The target is a bacterial addiction module antitoxin: MNLQIKVLENFAKEVKKLSKKYKNISQDLKTLQIELIQNPTCGISLGNNCYKLRVANSSIPTGKSGGFRVIYYYIDSNGIIYLMSIYSKSDFDNISDERILEIFRDNEL

The starting binder is a nanobody: QWQLVESGGGLVQAGGSLRLSCTASGFTVSTYDMGWYRQTAGNEREWVAFIFRGGTTLYADSVKGRFTISRDNAKNTVYLQMNSLKPEDTAVYYCAADSANGWFFLGPADYWGQGTPVTVSS

Modelled complex:
């Protein structure tokens, strides 16, 4: 097993923004790391090797309704998971295909 | 061949400051995502600060507001300015480069320096 998780710059920008509101986000991301290493295809497929995964938001008491959504890219032959985007459900219901392509372009994937 | 060489570590009193330097040879730092990690005896290596090739910075919660990562492309060097140092910051600090868009959650990056020790005395 040689799975690696790489953080795209867009993902880092979004974590920085969310961390201003959600102080425990670093711990939530460690939980995400564990889950993805155990099963890199555990997210809901969005096509084009992209996936969406729900991540609990431990900074709020309910967690469920204010949880995070993580968009990631994974090709089995590479053994690398690319974290592309993270948002709270209050900001988006889903990420657009255009946004995913923009993130690919900006990161030369 | 390529190398990362850290310098600037040493002994400092709590509340003091140090600036670590990481100079690359064999590649250009501006085309890599660069970072600093640290390790105390008996513990896992932890990420400290990261600068993406596009200039975005990210910091561990334990150092946010006290440490600043920066890059000098003319000198092919990445810096970690460490202010308001605490005894808990005592560790060996490692510079790292990642050729595939940043890695700061899961252990080793693509390339590592040899480390520079920092000791913060009370």
């Amino acid at each position: 097993m040689n799975l690696q998780i790489k953080v795209l710059e867009n993902f880092a920008k979004e974590v920085k923004k969310l961390s201003k509101k959600y102080k425990n986000i670093s711990q939530d991301l460690k939980t995400l790391q564990i889950e993805l290493i155990q099963n890199p295809t555990c997210g809901i497929s969005l096509g084009n090797n992209c996936y969406k995964l729900r991540v609990a938001n431990s900074s709020i008491p309910t967690g469920k309704s204010g949880g995070f959504r993580v968009i990631y890219y994974y090709i089995d032959s590479n053994g690398i998971i690319y974290l592309m985007s993270i948002y709270s459900k209050s900001d988006f219901d889903n990420i657009s295909d255009e946004r995913i392509l923009e993130i690919f372009r900006d990161n030369e994937l | 061949q390529w190398q990362l060489v850290e310098s600037g570590g040493g002994l400092v009193q709590a509340g003091g400051s140090l600036r670590l330097s990481c100079t690359a040879s064999g590649f250009t730092v501006s085309t890599y995502d660069m970072g600093w990690y640290r390790q105390t005896a008996g513990n896992e290596r932890e990420w400290v600060a990261f600068i993406f090739r596009g200039g975005t910075t990210l910091y561990a919660d334990s150092v946010k507001g006290r440490f600043t990562i920066s890059r000098d492309n003319a000198k092919n060097t990445v810096y970690l300015q460490m202010n308001s140092l605490k005894p808990e910051d005592t560790a060996v600090y490692y510079c790292a480069a990642d050729s595939a868009n940043g890695w700061f959650f899961l252990g080793p990056a693509d390339y590592w320096g040899q480390g520079t020790p920092v000791t913060v005395s009370s």

The site on the target centres on a strand running from Gln4 to Val7 and the following helix, which bears Glu9, Ala12, Lys13 and Lys16. The nanobody's CDR2 loop lies against this helix, while CDR3 meets the strand and reaches target Gln33 and Ile37. Binder Asp98 forms a salt bridge with target Lys6, and Asp61 in the nanobody framework hydrogen-bonds to target Ser26. Numbering is sequential along each chain and follows no antibody scheme.

All structures and binding effects described here are computed, and none is measured. Each mutant is made from and compared with the baseline, the best design up to that point.

What does Leu58Ser do to a CDR2 position that rests against target Ala12?

Prediction: The mutant underperforms the starting design in silico and cannot be placed on the target with confidence. Serine is probably too small and polar to cover the alanine's methyl group as leucine does.

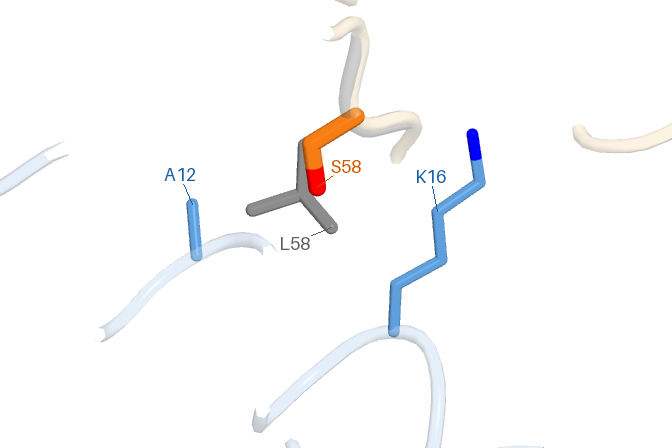
Leu58Ser is laid onto the baseline pose, with the old side chain gray, the new one orange, and target Ala12 and Lys16 blue. Here and below, any dashes link polar atoms that lie close in one sampled model; the text goes by what most predictions agree on, which may be fewer bonds.

Gly54 in CDR2 hydrogen-bonds through its backbone to target Glu9. How does Gly54Arg fare?

Prediction: It roughly matches the baseline in silico, so glycine stays. The arginine forms a salt bridge with target Glu9 and a hydrogen bond to the backbone of target Asp106, but binder Thr57 loses its backbone bond to target Lys16. The gains and losses may cancel.

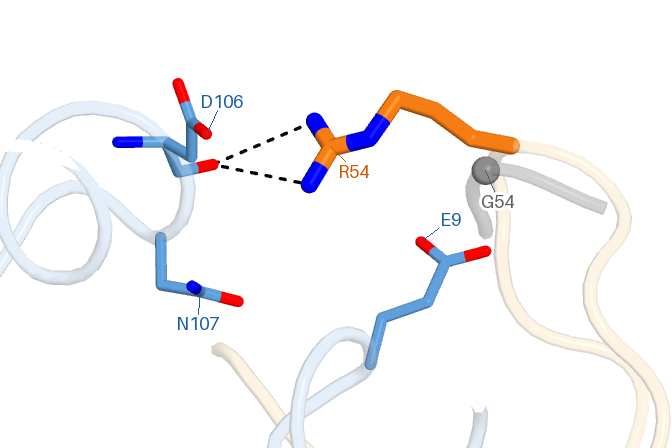
Gly54Arg is shown with target Glu9, Asp106 and Asn107.

What follows from Phe52Ile, which replaces a CDR2 ring lying against target Val7, Glu9 and Ala12?

Prediction: This replacement underperforms in silico, and no reliable bound arrangement emerges. Isoleucine is also hydrophobic, which suggests that the ring's breadth and flat shape matter where the target's strand meets its helix.

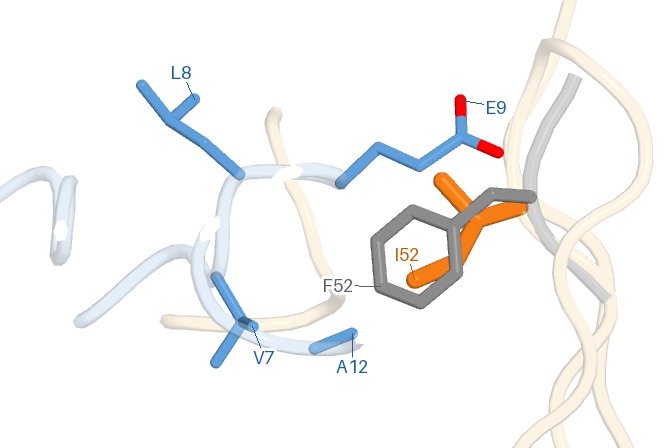
Phe52Ile is overlaid on the baseline pose beside target Val7, Leu8, Glu9 and Ala12.

Phe104 in CDR3 only grazes target Val7. What comes of adding a hydroxyl through Phe104Tyr?

Prediction: The mutant outperforms the baseline in silico and takes its place. Tyr104 has no consistent partner on the target in this model, so the contacts do not explain the gain.

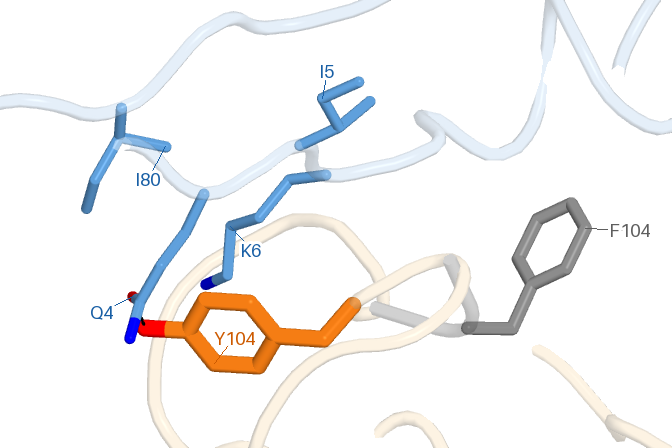
Phe104Tyr appears with target Gln4, Ile5, Lys6 and Ile80, the earlier binder laid onto the mutant's pose.

With binder Tyr104 making no lasting target contact, what is the effect of Tyr104Asn?

Prediction: Asparagine underperforms tyrosine in silico and leaves the binding mode uncertain. A short polar side chain may give less support to the loop or reach less of the neighbouring target strand. Tyrosine remains.

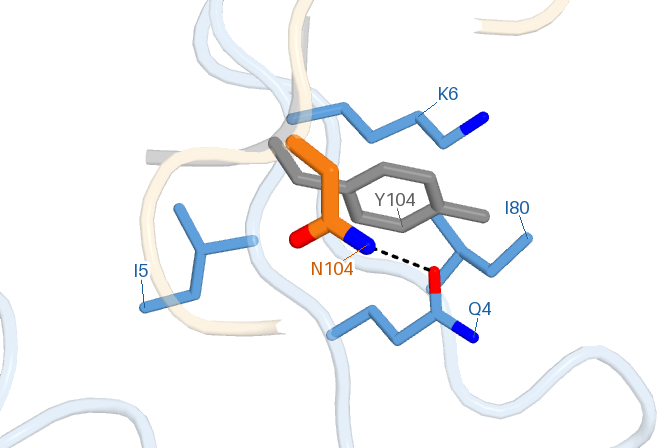
Tyr104Asn is shown near target Gln4, Ile5, Lys6 and Ile80.

The backbone of Gly55 in CDR2 hydrogen-bonds to target Glu9. How does Gly55Val compare?

Prediction: It underperforms by a wide margin in silico, with no dependable placement on the target. Glycine allows backbone angles that branched valine resists, and the loop may need them to wrap around the glutamate.

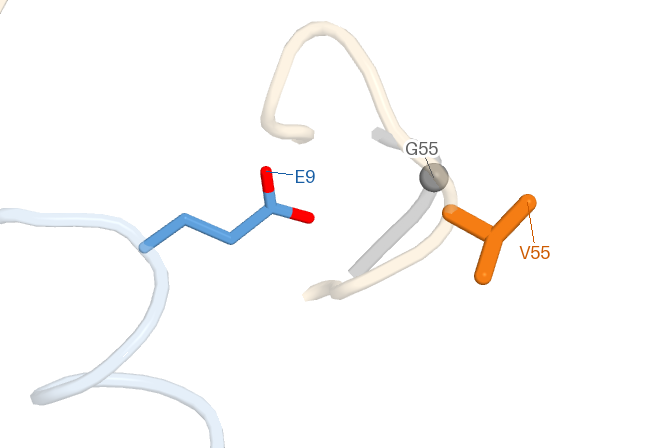
Gly55Val is laid onto the baseline pose next to target Glu9.

What happens with Phe105Tyr, where the CDR3 ring touches target Ile5, Val7 and Leu29?

Prediction: In silico, the mutant underperforms. Of those target partners, tyrosine keeps only Val7. Its hydroxyl adds length and polarity, both probably awkward in this hydrophobic patch.

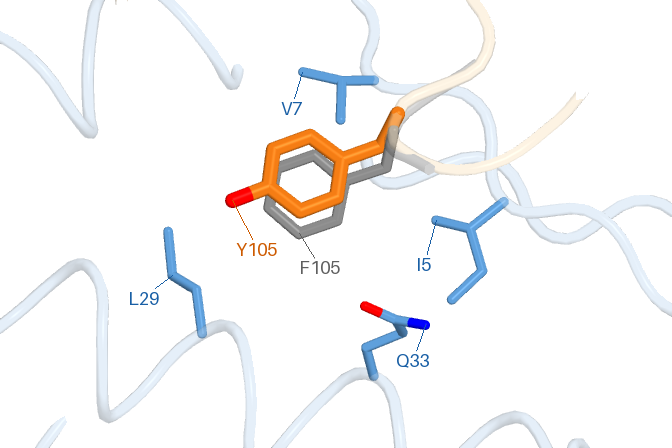
Phe105Tyr is shown among target Ile5, Val7, Leu29 and Gln33.

Trp103 in CDR3 makes only glancing contact with target Val7. What does Trp103Leu bring?

Prediction: Leucine outperforms tryptophan in silico and joins Tyr104 in the baseline. Its backbone hydrogen-bonds to that of target Val7, and the smaller side chain may let the loop settle more comfortably. The gain comes even though binder Asp33 now sits near target Glu9, another negative charge.

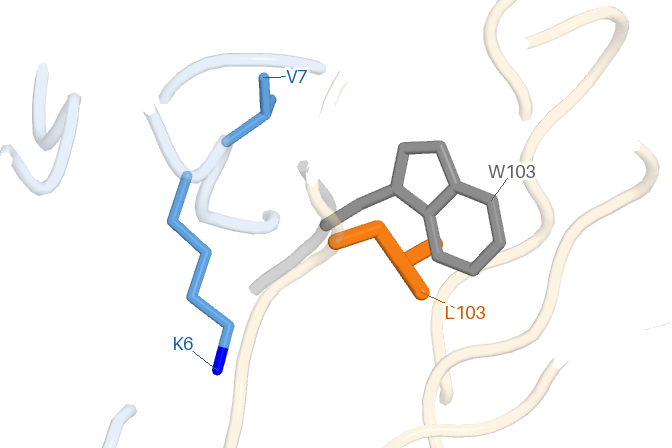
Trp103Leu appears beside target Lys6 and Val7.

How does Thr57Asp fare, given that this CDR2 threonine hydrogen-bonds to target Lys16?

Prediction: The mutant is about level with the baseline in silico and is not carried forward. Aspartate makes a salt bridge with the same lysine. Charged groups pay a price for shedding water, which may leave little advantage over the hydrogen bond.

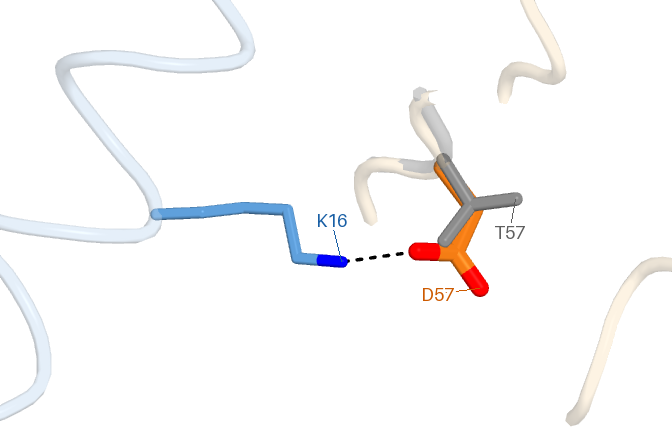
Thr57Asp is shown with target Lys16.

In the current baseline, binder Tyr104 lies against target Gln4, Lys6 and Ile80. What is the result of Tyr104Glu?

Prediction: It underperforms severely in silico, and its position on the target is unresolved. Although glutamate could in principle pair with the lysine, that possibility apparently does not make up for losing the ring's packing surface.

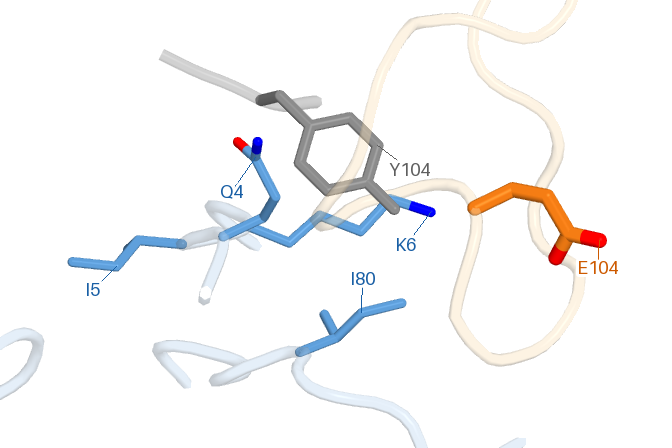
Tyr104Glu is overlaid on the baseline pose with target Gln4, Ile5, Lys6 and Ile80.

Asn101 in CDR3 hydrogen-bonds through its backbone to target Lys6, and it both touches target Asn107 and bonds to that residue's backbone. What does Asn101Tyr do?

Prediction: The mutant greatly underperforms in silico, yielding no trustworthy complex. A bulky ring probably cannot reproduce the short-range hydrogen bonding of asparagine's amide, and it may crowd the target.

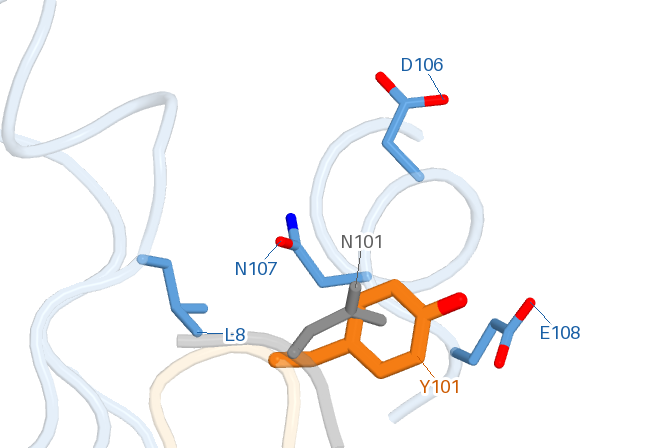
Asn101Tyr is laid onto the baseline pose near target Leu8, Asp106, Asn107 and Glu108.

What about Gly54Gln, at the CDR2 glycine whose backbone bonds to target Glu9?

Prediction: Glutamine underperforms heavily in silico, with no convincing bound arrangement. Size alone is an unlikely cause, since arginine is tolerated in the starting design. Losing glycine may carry a cost that arginine's salt bridge repays and neutral glutamine cannot.

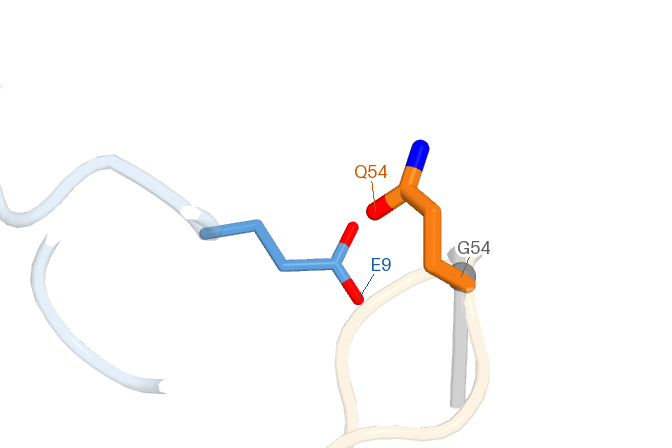
Gly54Gln is overlaid on the baseline pose beside target Glu9.

Binder Phe105 now contacts target Ile5, Val7 and Gln33. How does Phe105Val turn out?

Prediction: This mutant outperforms in silico and becomes the baseline. Valine still touches target Ile5 and Val7, and it adds a backbone-to-backbone hydrogen bond with Ile5. Binder Leu106 also gains a backbone bond to target Ile5 and nestles against Ile5 and Ile37. A compact hydrophobic residue that favors strand geometry probably helps CDR3 pair with the target's strand.

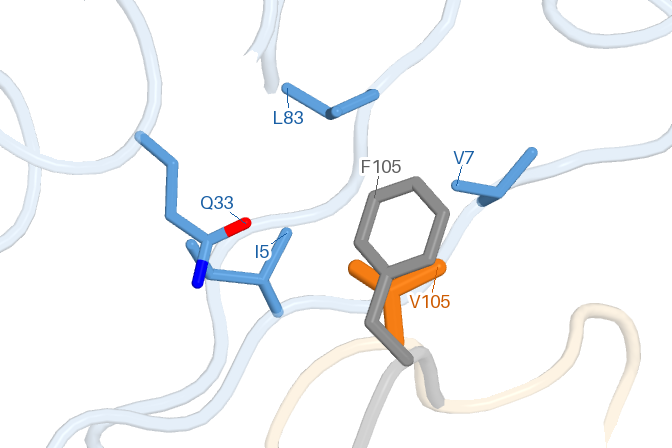
Phe105Val is shown with target Ile5, Val7, Gln33 and Leu83.

Thr56 in CDR2 bonds to target Glu9 through both backbone and side chain, while resting against Glu9, Ala12 and Lys13. What comes of Thr56Phe?

Prediction: In silico it underperforms by a large margin. The ring touches the same target residues plus Lys16, but the hydrogen bonds to Glu9 vanish, including those from binder Gly54 and Gly55. Losing that network seems to outweigh both the extra packing and the separation of binder Asp33 from the glutamate.

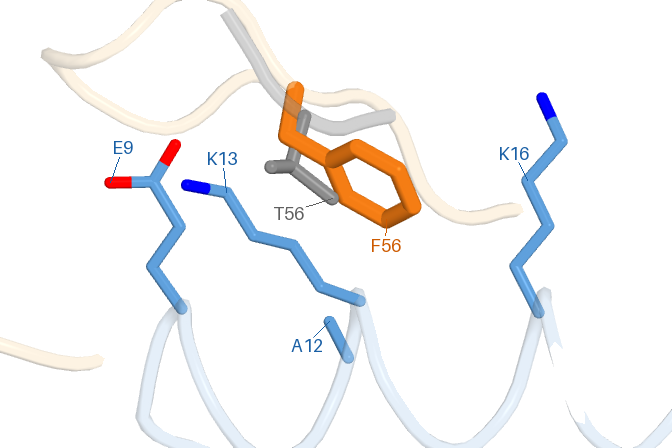
Thr56Phe appears against target Glu9, Ala12, Lys13 and Lys16.

What is the effect of Phe52Leu, with the CDR2 ring now spanning target Val7, Leu8, Glu9 and Ala12?

Prediction: Leucine sharply underperforms in silico, and the mutant cannot be positioned reliably. As with isoleucine, an aliphatic side chain seems unable to fill the space that the ring occupies.

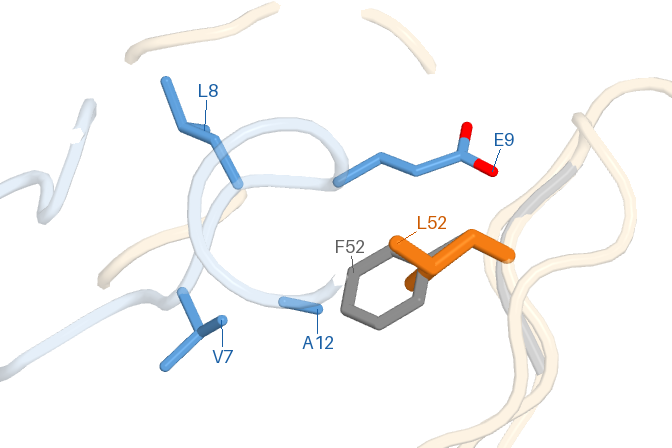
Phe52Leu is laid onto the baseline pose with target Val7, Leu8, Glu9 and Ala12.

Binder Tyr104 currently leans on target Gln4 and Lys6. How does Tyr104Arg compare?

Prediction: The two perform about equally in silico, and tyrosine is retained. Arginine touches both target residues and adds a hydrogen bond to Gln4, but it brings positive charge close to Lys6. Its long side chain may supply packing that the shorter asparagine and glutamate lack.

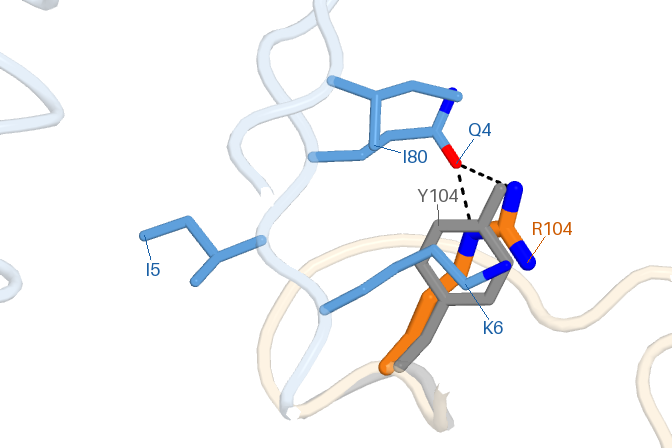
Tyr104Arg is shown beside target Gln4, Ile5, Lys6 and Ile80.

What happens when Thr56Tyr replaces the CDR2 threonine that bonds to target Glu9 and touches Ala12 and Lys13?

Prediction: The mutant strongly underperforms in silico. Tyrosine lies against target Gln27 instead, and binder Thr57, Asp61 and Asp98 lose their respective links to target Lys16, Ser26 and Lys6. This suggests that the ring fits poorly at the original site and the whole nanobody shifts.

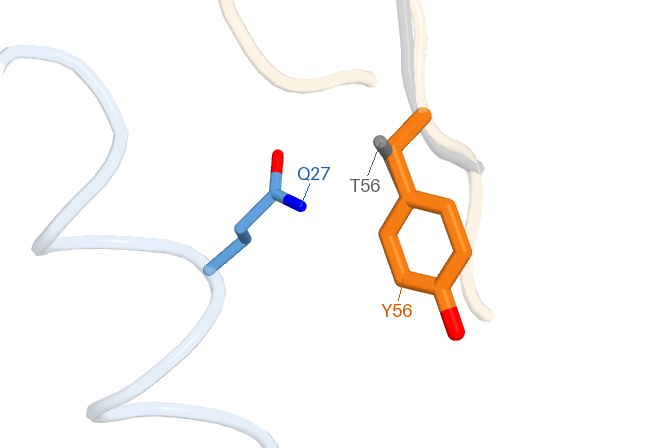
Thr56Tyr appears with target Gln27, the earlier binder laid onto the mutant's pose.

Leu58 in CDR2 still covers target Ala12. How does Leu58Lys fare?

Prediction: Lysine underperforms by a wide margin in silico, leaving no clear binding mode. Like serine, it probably suits this nonpolar contact poorly, and its charge may also be repelled by target Lys13 and Lys16.

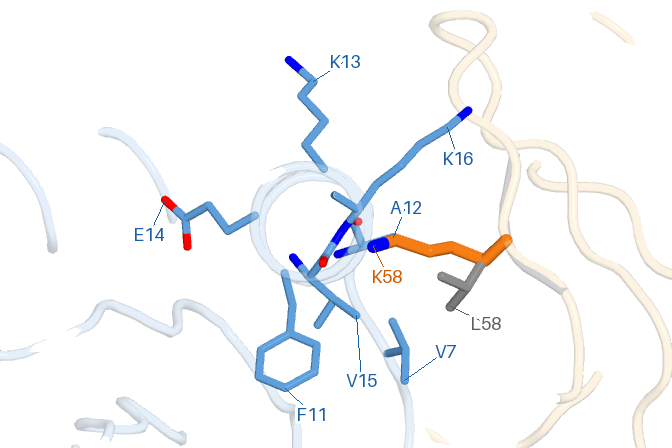
Leu58Lys is overlaid on the baseline pose near target residues including Val7, Ala12, Lys13 and Lys16.

Binder Leu103 pairs its backbone with that of target Val7. What follows when Leu103Trp restores the starting residue?

Prediction: The reversal greatly underperforms in silico, so leucine stays. Tryptophan keeps the backbone bond, which therefore cannot alone explain leucine's advantage. Binder Asp98 loses its salt bridge to target Lys6, binder Gly55 loses its bond to target Glu9, and binder Asp33 is no longer near that glutamate. The bulky ring may disturb the seating of both loops.

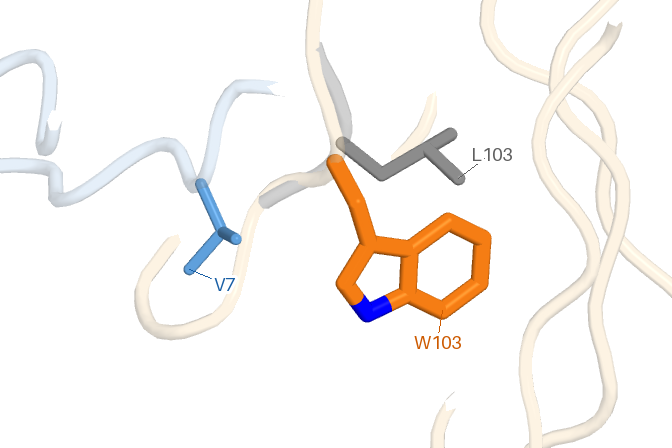
Leu103Trp is shown next to target Val7.

The best design overall carries Trp103Leu, Phe104Tyr and Phe105Val. It far outperforms the starting nanobody in silico, and its interface is predicted with confidence.

Its sequence is: QWQLVESGGGLVQAGGSLRLSCTASGFTVSTYDMGWYRQTAGNEREWVAFIFRGGTTLYADSVKGRFTISRDNAKNTVYLQMNSLKPEDTAVYYCAADSANGLYVLGPADYWGQGTPVTVSS

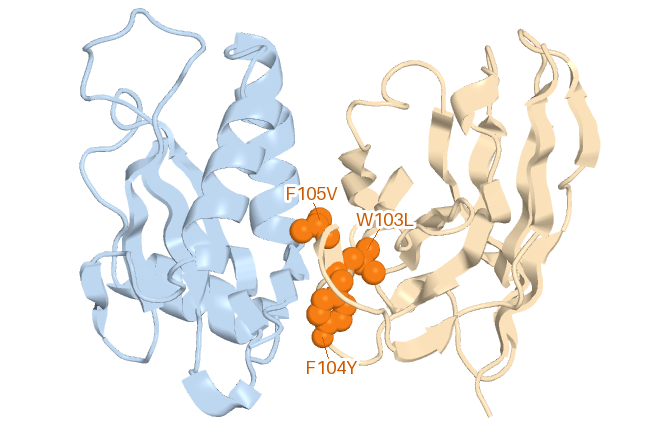
The whole final complex has the target in pale blue and the binder in pale orange, with the side chains that differ from the start as orange spheres.

Against this target, the predictions favor a CDR3 that pairs its backbone with the strand at Ile5 and Val7. Leucine at binder position 103 and valine at 105 suit that arrangement better than the aromatic residues tried, while Leu106 extends the hydrophobic contact to target Ile37. Position 104 does best with tyrosine or arginine, both long enough to lie across target Gln4 and Lys6. Binder Asn101 is preferred to tyrosine beside target Asn107. Binder Asp98 and Asp61 supply further polar contacts, though no replacement tests them.

Along the helix, the predictions favor keeping binder Gly54, Gly55 and Thr56 as a compact set of hydrogen-bond donors around target Glu9. They also favor an aromatic Phe52 and a hydrophobic Leu58 over target Ala12, with threonine or aspartate at 57 facing target Lys16. The binder choices to avoid are rings at 56, valine at 55, glutamine at 54, leucine or isoleucine at 52, serine or lysine at 58, and asparagine or glutamate at 104. New salt bridges at 54 and 57 bring no clear predicted gain, and the models mainly reward side chains that fit while leaving the backbone hydrogen bonds intact.